The target is an archaeal retroviral aspartyl protease, possibly one domain of it: MVRRFDRIRIYKDERLLEVDALFDTGSSESYLAERVAEKVGYERYEEPLKVPLAVESYDAEIIGYSTCFLEIAGYRLPTIKALGVIKGLRVDAIVGIDIIEPYEITLEKDRITYKRSPPGPYLF

The starting binder is a nanobody, numbered sequentially: QVQLQQSGGGLVQAGGSLRLSCAASGRTSSILVVGWFRQAPGKEREFVGGILSPGGSTTYADSVRGRFTISRDDAKATVYLQMNSLKPEDTAVYYCATLLSFDARRRPSQDYIWGQGTQVTVSS

Predicted complex (target, then binder):
């Protein structure tokens, strides 16, 4: 499990938000804190989902999802991303394996880089 | 499973119009996003525009804003890309793609399902 913080940009509709994101190879999925999702917009589930989350000491409560574009390490990812929304998340965002692996993101000591240029995913 | 069938496309003179269709079949209630992408010879696949479900909010790449319009017909499970004021630089293979939720858990996925592609050629 490797964890690194870096700033990301979130684009949704005409909104742009820059937040600190935790890049976490121990998370299979990616998430936004509710406070961040409220600023960019999200869809609420009728009933929250409880899932285990490596960065928290107990099961997380996923209350909805947000669809947005992400810019990571200066590169705007080419497809819309769907991020779960967690109530009470201590970090602004988590970037998990579902994004780290397809884009071959490398977690350096103090920054995030891409293994290849241009970054993936190479889906054809 | 969801499957996408594309239709439309062809050869058109600069300034002309075309409408592309993307018909979904299977578990279409799991669709979160339908996006349009294009790939010109020797270039990377790029985002053209997308439509969210639910809500129907649309987003467009700057290069097509004001010229292309995405709409949907829920009864036919079909999304359309109306392309107006076409330019030679719009020449590309156009793909529709969809992003799904996992219905049983309602967790978002970053895995896209792609249509087969359709050629659009704009002569000068």
């Amino acid at each position: 499990m490797v964890r690194r913080f870096d700033r990301i940009r979130i684009y949704k509709d005409e909104r742009l938000l820059e937040v600190d994101a935790l890049f976490d190879t121990g998370s299979s999925e990616s998430y936004l804190a509710e406070r961040v999702a409220e600023k960019v917009g999200y869809e609420r589930y009728e009933e929250p989902l409880k899932v285990p989350l490596a960065v928290e000491s107990y099961d997380a409560e996923i209350i909805g999802y947000s669809t947005c574009f992400l810019e990571i390490a200066g590169y705007r990812l080419p497809t819309i991303k769907a991020l779960g929304v967690i109530k009470g998340l201590r970090v602004d965002a988590i970037v998990g394996i579902d994004i780290i692996e397809p884009y071959e993101i490398t977690l350096e000591k103090d920054r995030i880089t891409y293994k290849r240029s241009p970054p993936g995913p190479y889906l054809f | 499973q969801v499957q996408l069938q594309q239709s439309g496309g062809g050869l058109v003179q600069a300034g002309g119009s075309l409408r592309l269709s993307c018909a979904a079949s299977g578990r279409t209630s799991s669709i979160l996003v339908v996006g349009w992408f294009r790939q010109a010879p020797g270039k990377e696949r790029e985002f053209v525009g997308g439509i969210l479900s639910p809500g129907g909010s649309t987003t467009y790449a700057d290069s097509v804003r004001g010229r292309f319009t995405i709409s949907r017909d829920d009864a036919k499970a079909t999304v359309y890309l109306q392309m107006n004021s076409l330019k030679p630089e719009d020449t590309a293979v156009y793909y529709c793609a969809t992003l799904l939720s996992f219905d049983a858990r309602r967790r978002p996925s970053q895995d896209y399902i792609w249509g087969q592609g359709t050629q659009v050629t704009v002569s000068s």

The site spans target strands and loops. Binder V33, F37 and F47 cover target T67, F69, T79 and I80, CDR2 reaches target D13 and E43, and CDR3 hydrogen-bonds to target Y45, I80, A82 and D98. Structures and outcomes here are all computed, not measured.

The first candidate, S101T+S109N, alters CDR3, where S101 has no steady contact and S109 grazes target A82. It ranks worse than the start. No reliable pose emerges, leaving the cause unexplained.

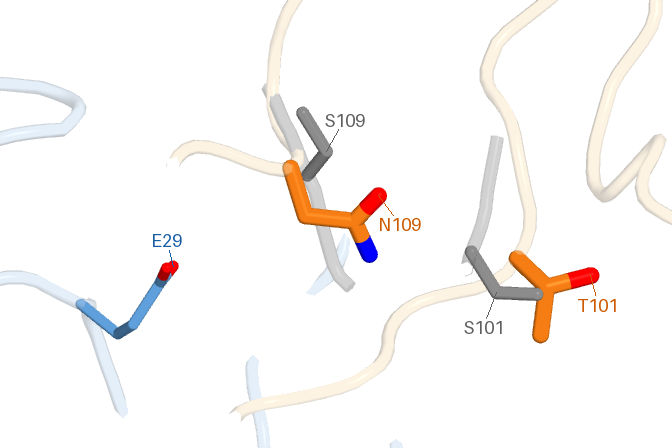
S109N and S101T, with old side chains gray, new ones orange and target E29 blue. The close-ups each come from a single predicted structure, whose polar contacts are dashed; some don't hold up in repeat predictions, and the text doesn't count them.

S53R+P54I changes CDR2, where S53 brushes target Y65 and P54 rests against target E43. The modelled interface deteriorates. The placement is uncertain; two bulkier residues may fit this loop poorly.

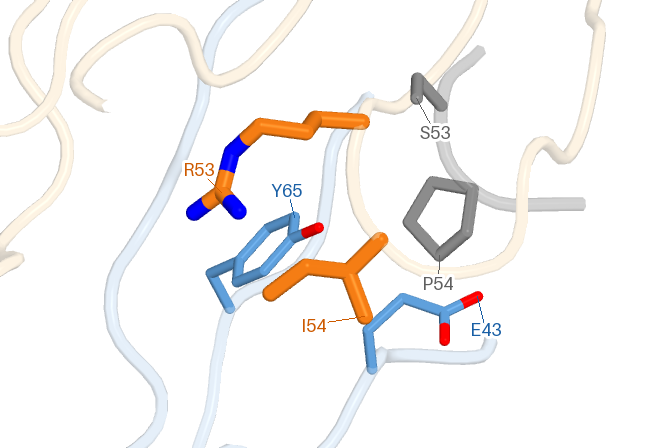
P54I and S53R with target E43 and Y65.

In CDR3, R105M+R106Y replaces R105, which skims target L49, and R106, which packs against target Y45 and bonds to it through its own backbone. Predicted affinity is lower. Without a dependable pose, the effects of the two lost charges cannot be separated.

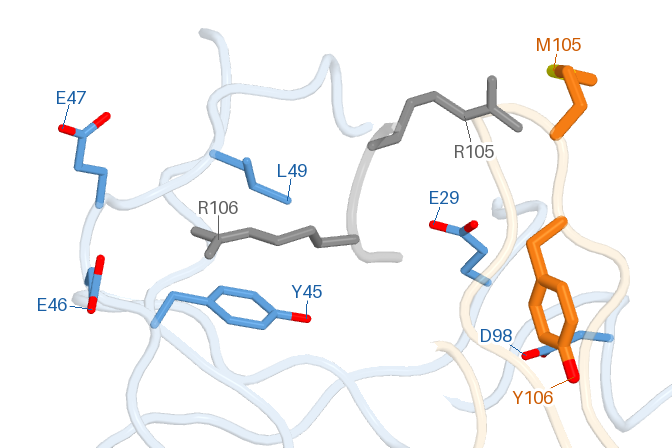
R106Y and R105M overlaid on the earlier pose, with target Y45, E46, E47 and L49.

A104P+Q110N also lies in CDR3. A104 has no steady partner, while Q110 packs against target K81 and D98 and hydrogen-bonds to D98 and the A82 backbone. The candidate ranks far better and becomes the working design. In a shifted pose, P104 meets target E29, V51 and I62, and the shorter N110 keeps both hydrogen bonds. Binder F102 gains target E29 and Y31, and takes over the Y45 bond from R106. Proline may brace the loop against a nonpolar patch, though neither substitution is tested alone.

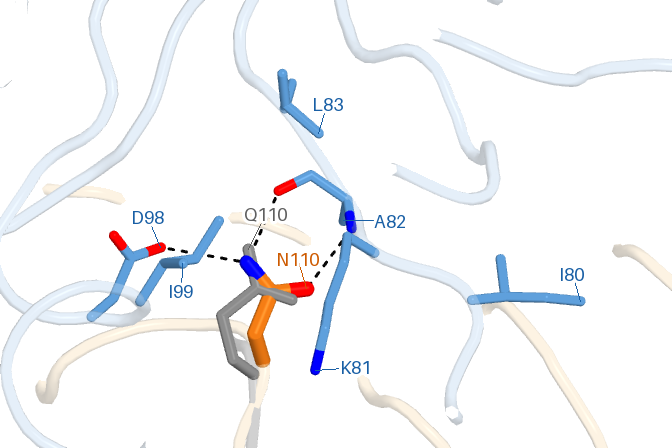
Q110N with target K81, A82 and D98.

In L52I+F102R, the CDR2 leucine only grazes target K12, T67 and I80, whereas F102 lies among target E29, Y31, I62, Y65, A82, L83 and G84. This scores below the working design. I52 settles against T67 and I80, but R102 holds no steady contact, probably because a charged chain suits this largely nonpolar pocket poorly.

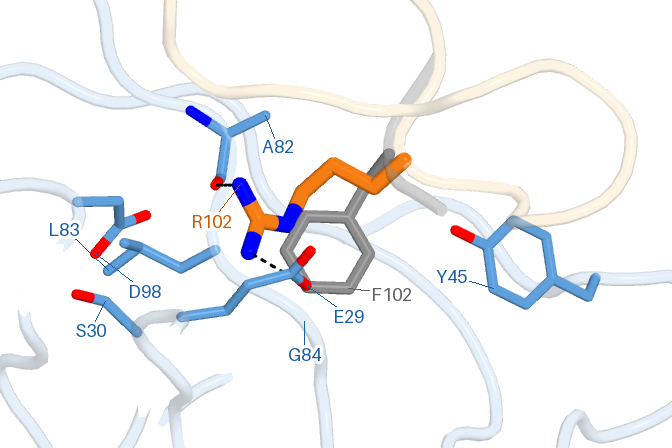
F102R with target E29, Y45, A82, L83 and G84.

L32F+D103P changes CDR1 L32, which leans on target Y65, and CDR3 D103, which has no lasting contact. The result ranks far worse. The model finds no convincing pose; the ring may crowd Y65, or proline may distort the loop beside F102.

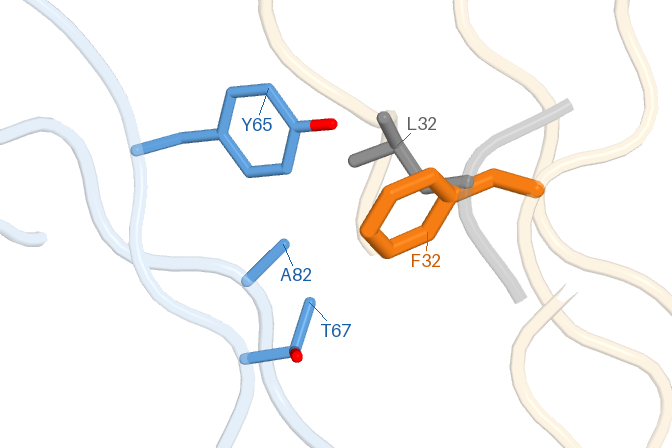
L32F with target Y65, T67 and A82.

L32F+N110Q pairs the same replacement at target Y65 with a lengthening of N110, which bonds to target A82 and D98. By the model, it is far less likely to bind, and its pose is unresolved. The shared L32F is a suspect, although glutamine may also be too long for the shifted loop.

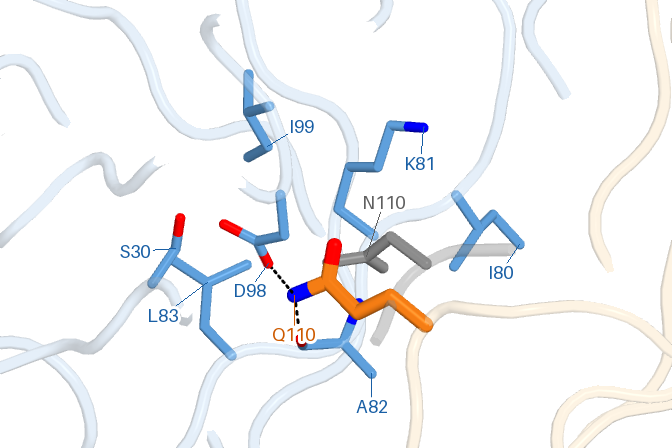
N110Q with target K81, A82 and D98.

F102M+N110E alters both the ring in the pocket and the amide bonded to target A82 and D98. Predicted affinity is much lower. No pose is trustworthy, but methionine lacks the ring's flat surface, and glutamate would bring a negative charge toward D98.

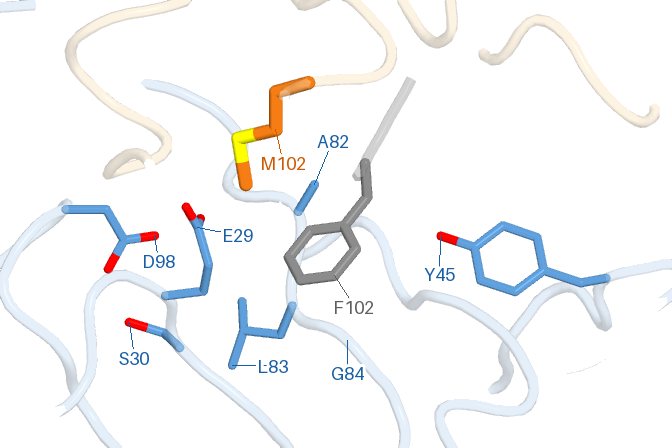
F102M overlaid on the earlier pose, with target E29, Y45, A82 and L83.

L52R+S109N replaces the leucine lightly touching target K12, T67 and I80, and a serine that now bonds to target E29 through backbone and side chain. The modelled interface improves, and both substitutions are kept. R52 forms a salt bridge with target D13 and hydrogen-bonds to the side chain and backbone of T67. N109 bonds to and packs against E29, and binder R107 reaches target S28. The new polar links plausibly outweigh repulsion between R52 and nearby K12.

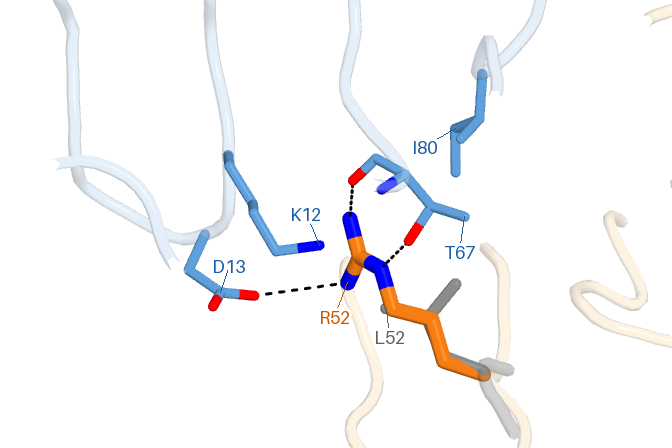
L52R with target K12, D13, T67 and I80.

P104V+Y112V changes two CDR3 residues: P104 sits on target L49, V51 and I62, while Y112 covers target T79 and I80 and bonds to the I80 backbone. It scores far below the working design, with no credible pose. Valine presumably replaces neither proline's backbone constraint nor tyrosine's reach.

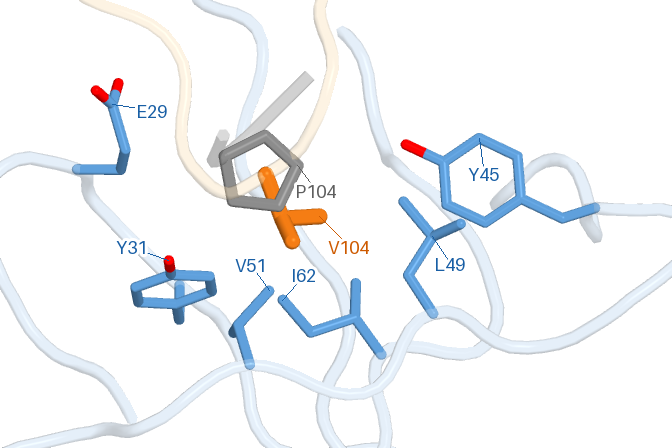
P104V overlaid on the earlier pose, with target L49, V51 and I62.

R52G+N110Y exchanges the arginine linked to target D13 and T67 and the asparagine linked to target A82 and D98. The candidate ranks far worse. Its placement is unreliable, but glycine cannot form the salt bridge, and tyrosine may be too large for the asparagine's site.

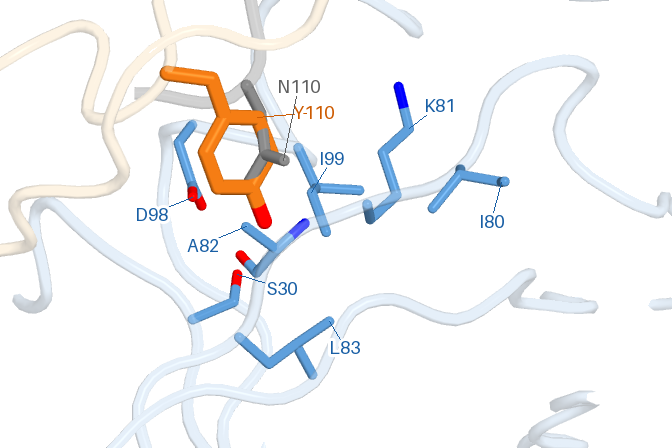
N110Y overlaid on the earlier pose, with target K81, A82 and D98.

T59L+F102E alters CDR2 T59, at the edge of target I80, and the pocket residue F102. The modelled interface deteriorates sharply. The pose shifts and L59 gains target F69, but E102 has no steady contact and binder P104 leaves target V51 and I62. As with arginine, a charged residue seems unable to replace the ring.

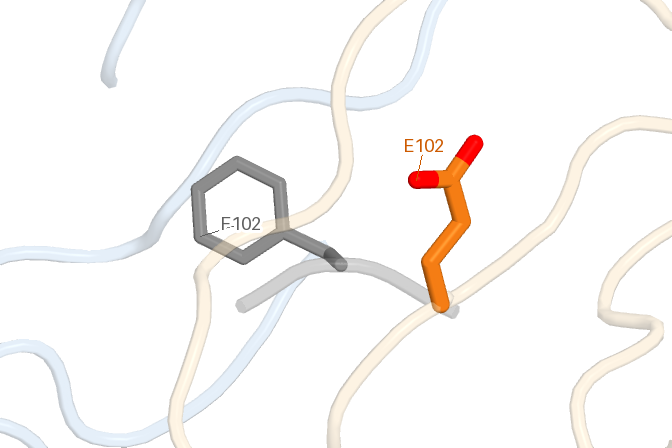
F102E, with the previous binder overlaid on the new pose.

R52N+Y112H changes the residues holding target D13 and T67, and target T79 and I80, respectively. Predicted affinity falls steeply. N52 merely brushes I80, and H112 trades its predecessor's contacts for target F124. Both side chains are probably too short to preserve the old bonds, and asparagine also lacks the charge.

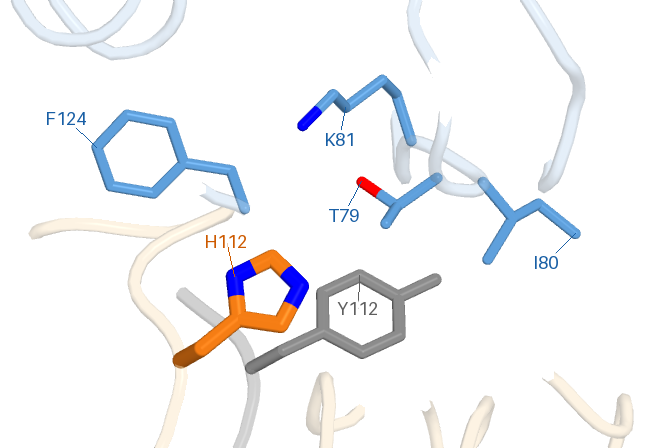
Y112H with target T79, I80, K81 and F124.

L32I+S101T modifies L32, against target Y65, and S101, which lacks a steady partner. It scores above the working design and replaces it. I32 packs against both target Y65 and T67, while T101 just touches Y65. Early branching may help these side chains fit the strand surface. S101T and S109N, which ranked worse together at the start, are now both present, suggesting that their effect depends on context.

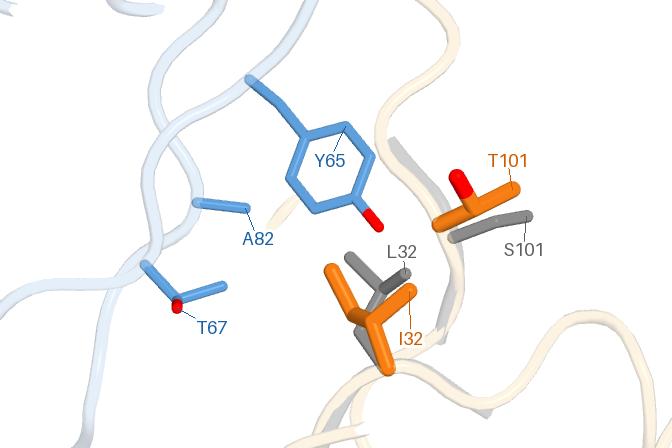
L32I and S101T with target Y65, T67 and A82.

R107P+N110K replaces CDR3 R107, now only grazing target E29, and N110, still bonded to target A82 and D98. The model makes this candidate far less likely to bind. Neither new residue holds a steady contact, and binder N109 loses target E29. Despite a charge complementary to D98, lysine may fit poorly, or proline may bend the loop away.

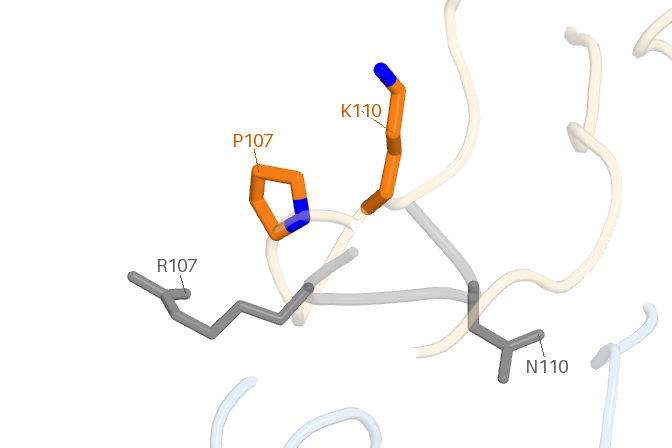
N110K and R107P, with the previous binder overlaid on the new pose.

R105K+N109S changes R105, lying on target L49 and V51, and N109, bonded to target E29. The ranking is essentially unchanged, and the working design stays. K105 retains V51 and bonds to the target K50 backbone, while S109 bonds to E29 and touches target D98. These conservative exchanges appear to do equivalent work.

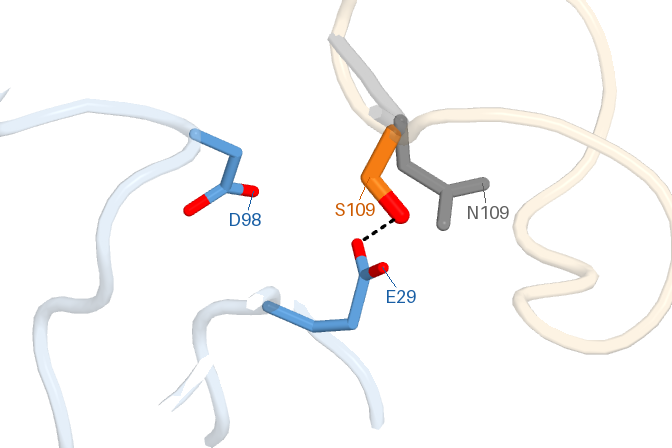
N109S with target E29 and D98.

P54G+P108G removes two prolines, the first against target E43 and the second, in CDR3, without a steady contact. It scores about level and is not adopted. G54 loses E43, G108 brushes target E29, and binder S57 bonds to target D13. Either the prolines contribute little or small gains offset their loss.

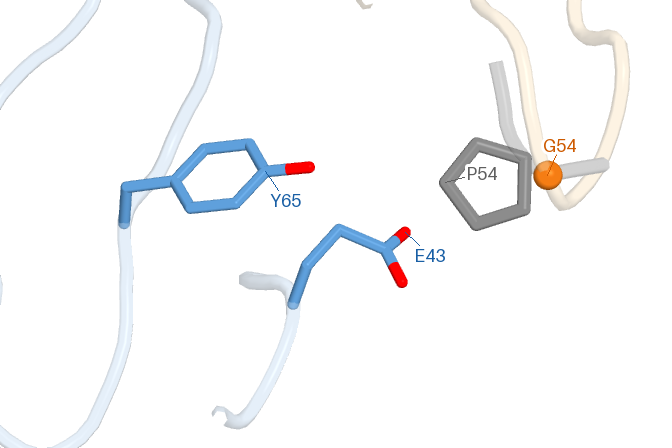
P54G with target E43 and Y65.

The best design carries L32I+L52R+S101T+A104P+S109N+Q110N and ranks far better than the start, with a confidently modelled interface: QVQLQQSGGGLVQAGGSLRLSCAASGRTSSIIVVGWFRQAPGKEREFVGGIRSPGGSTTYADSVRGRFTISRDDAKATVYLQMNSLKPEDTAVYYCATLLTFDPRRRPNNDYIWGQGTQVTVSS

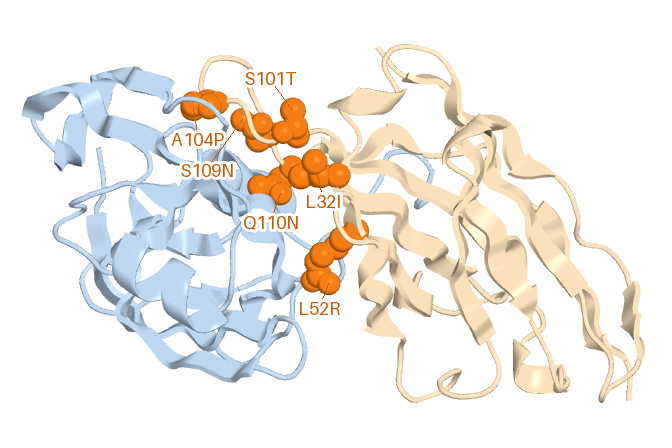
The final complex, with the target pale blue, the binder pale orange and substituted side chains as orange spheres.

The predictions favor a CDR3 with phenylalanine at 102 among target Y31, Y65, A82 and L83, proline at 104 on target L49, V51 and I62, asparagine at 110 bonding to target A82 and D98, and tyrosine at 112 along target T79 and I80. Outside CDR3, they favor arginine at 52 for target D13 and T67, and isoleucine at 32 for target Y65 and T67, alongside the unchanged nonpolar contacts of binder V33, F37 and F47. Binder 109 accepts serine or asparagine facing target E29, 105 accepts lysine or arginine, and the prolines at 54 and 108 appear dispensable.

The predictions argue against charge or loss of the ring at binder 102, longer or charged side chains at 110, phenylalanine at 32, and shortening of R52 or Y112. Because every candidate changes two positions, these preferences remain inferences about the individual residues.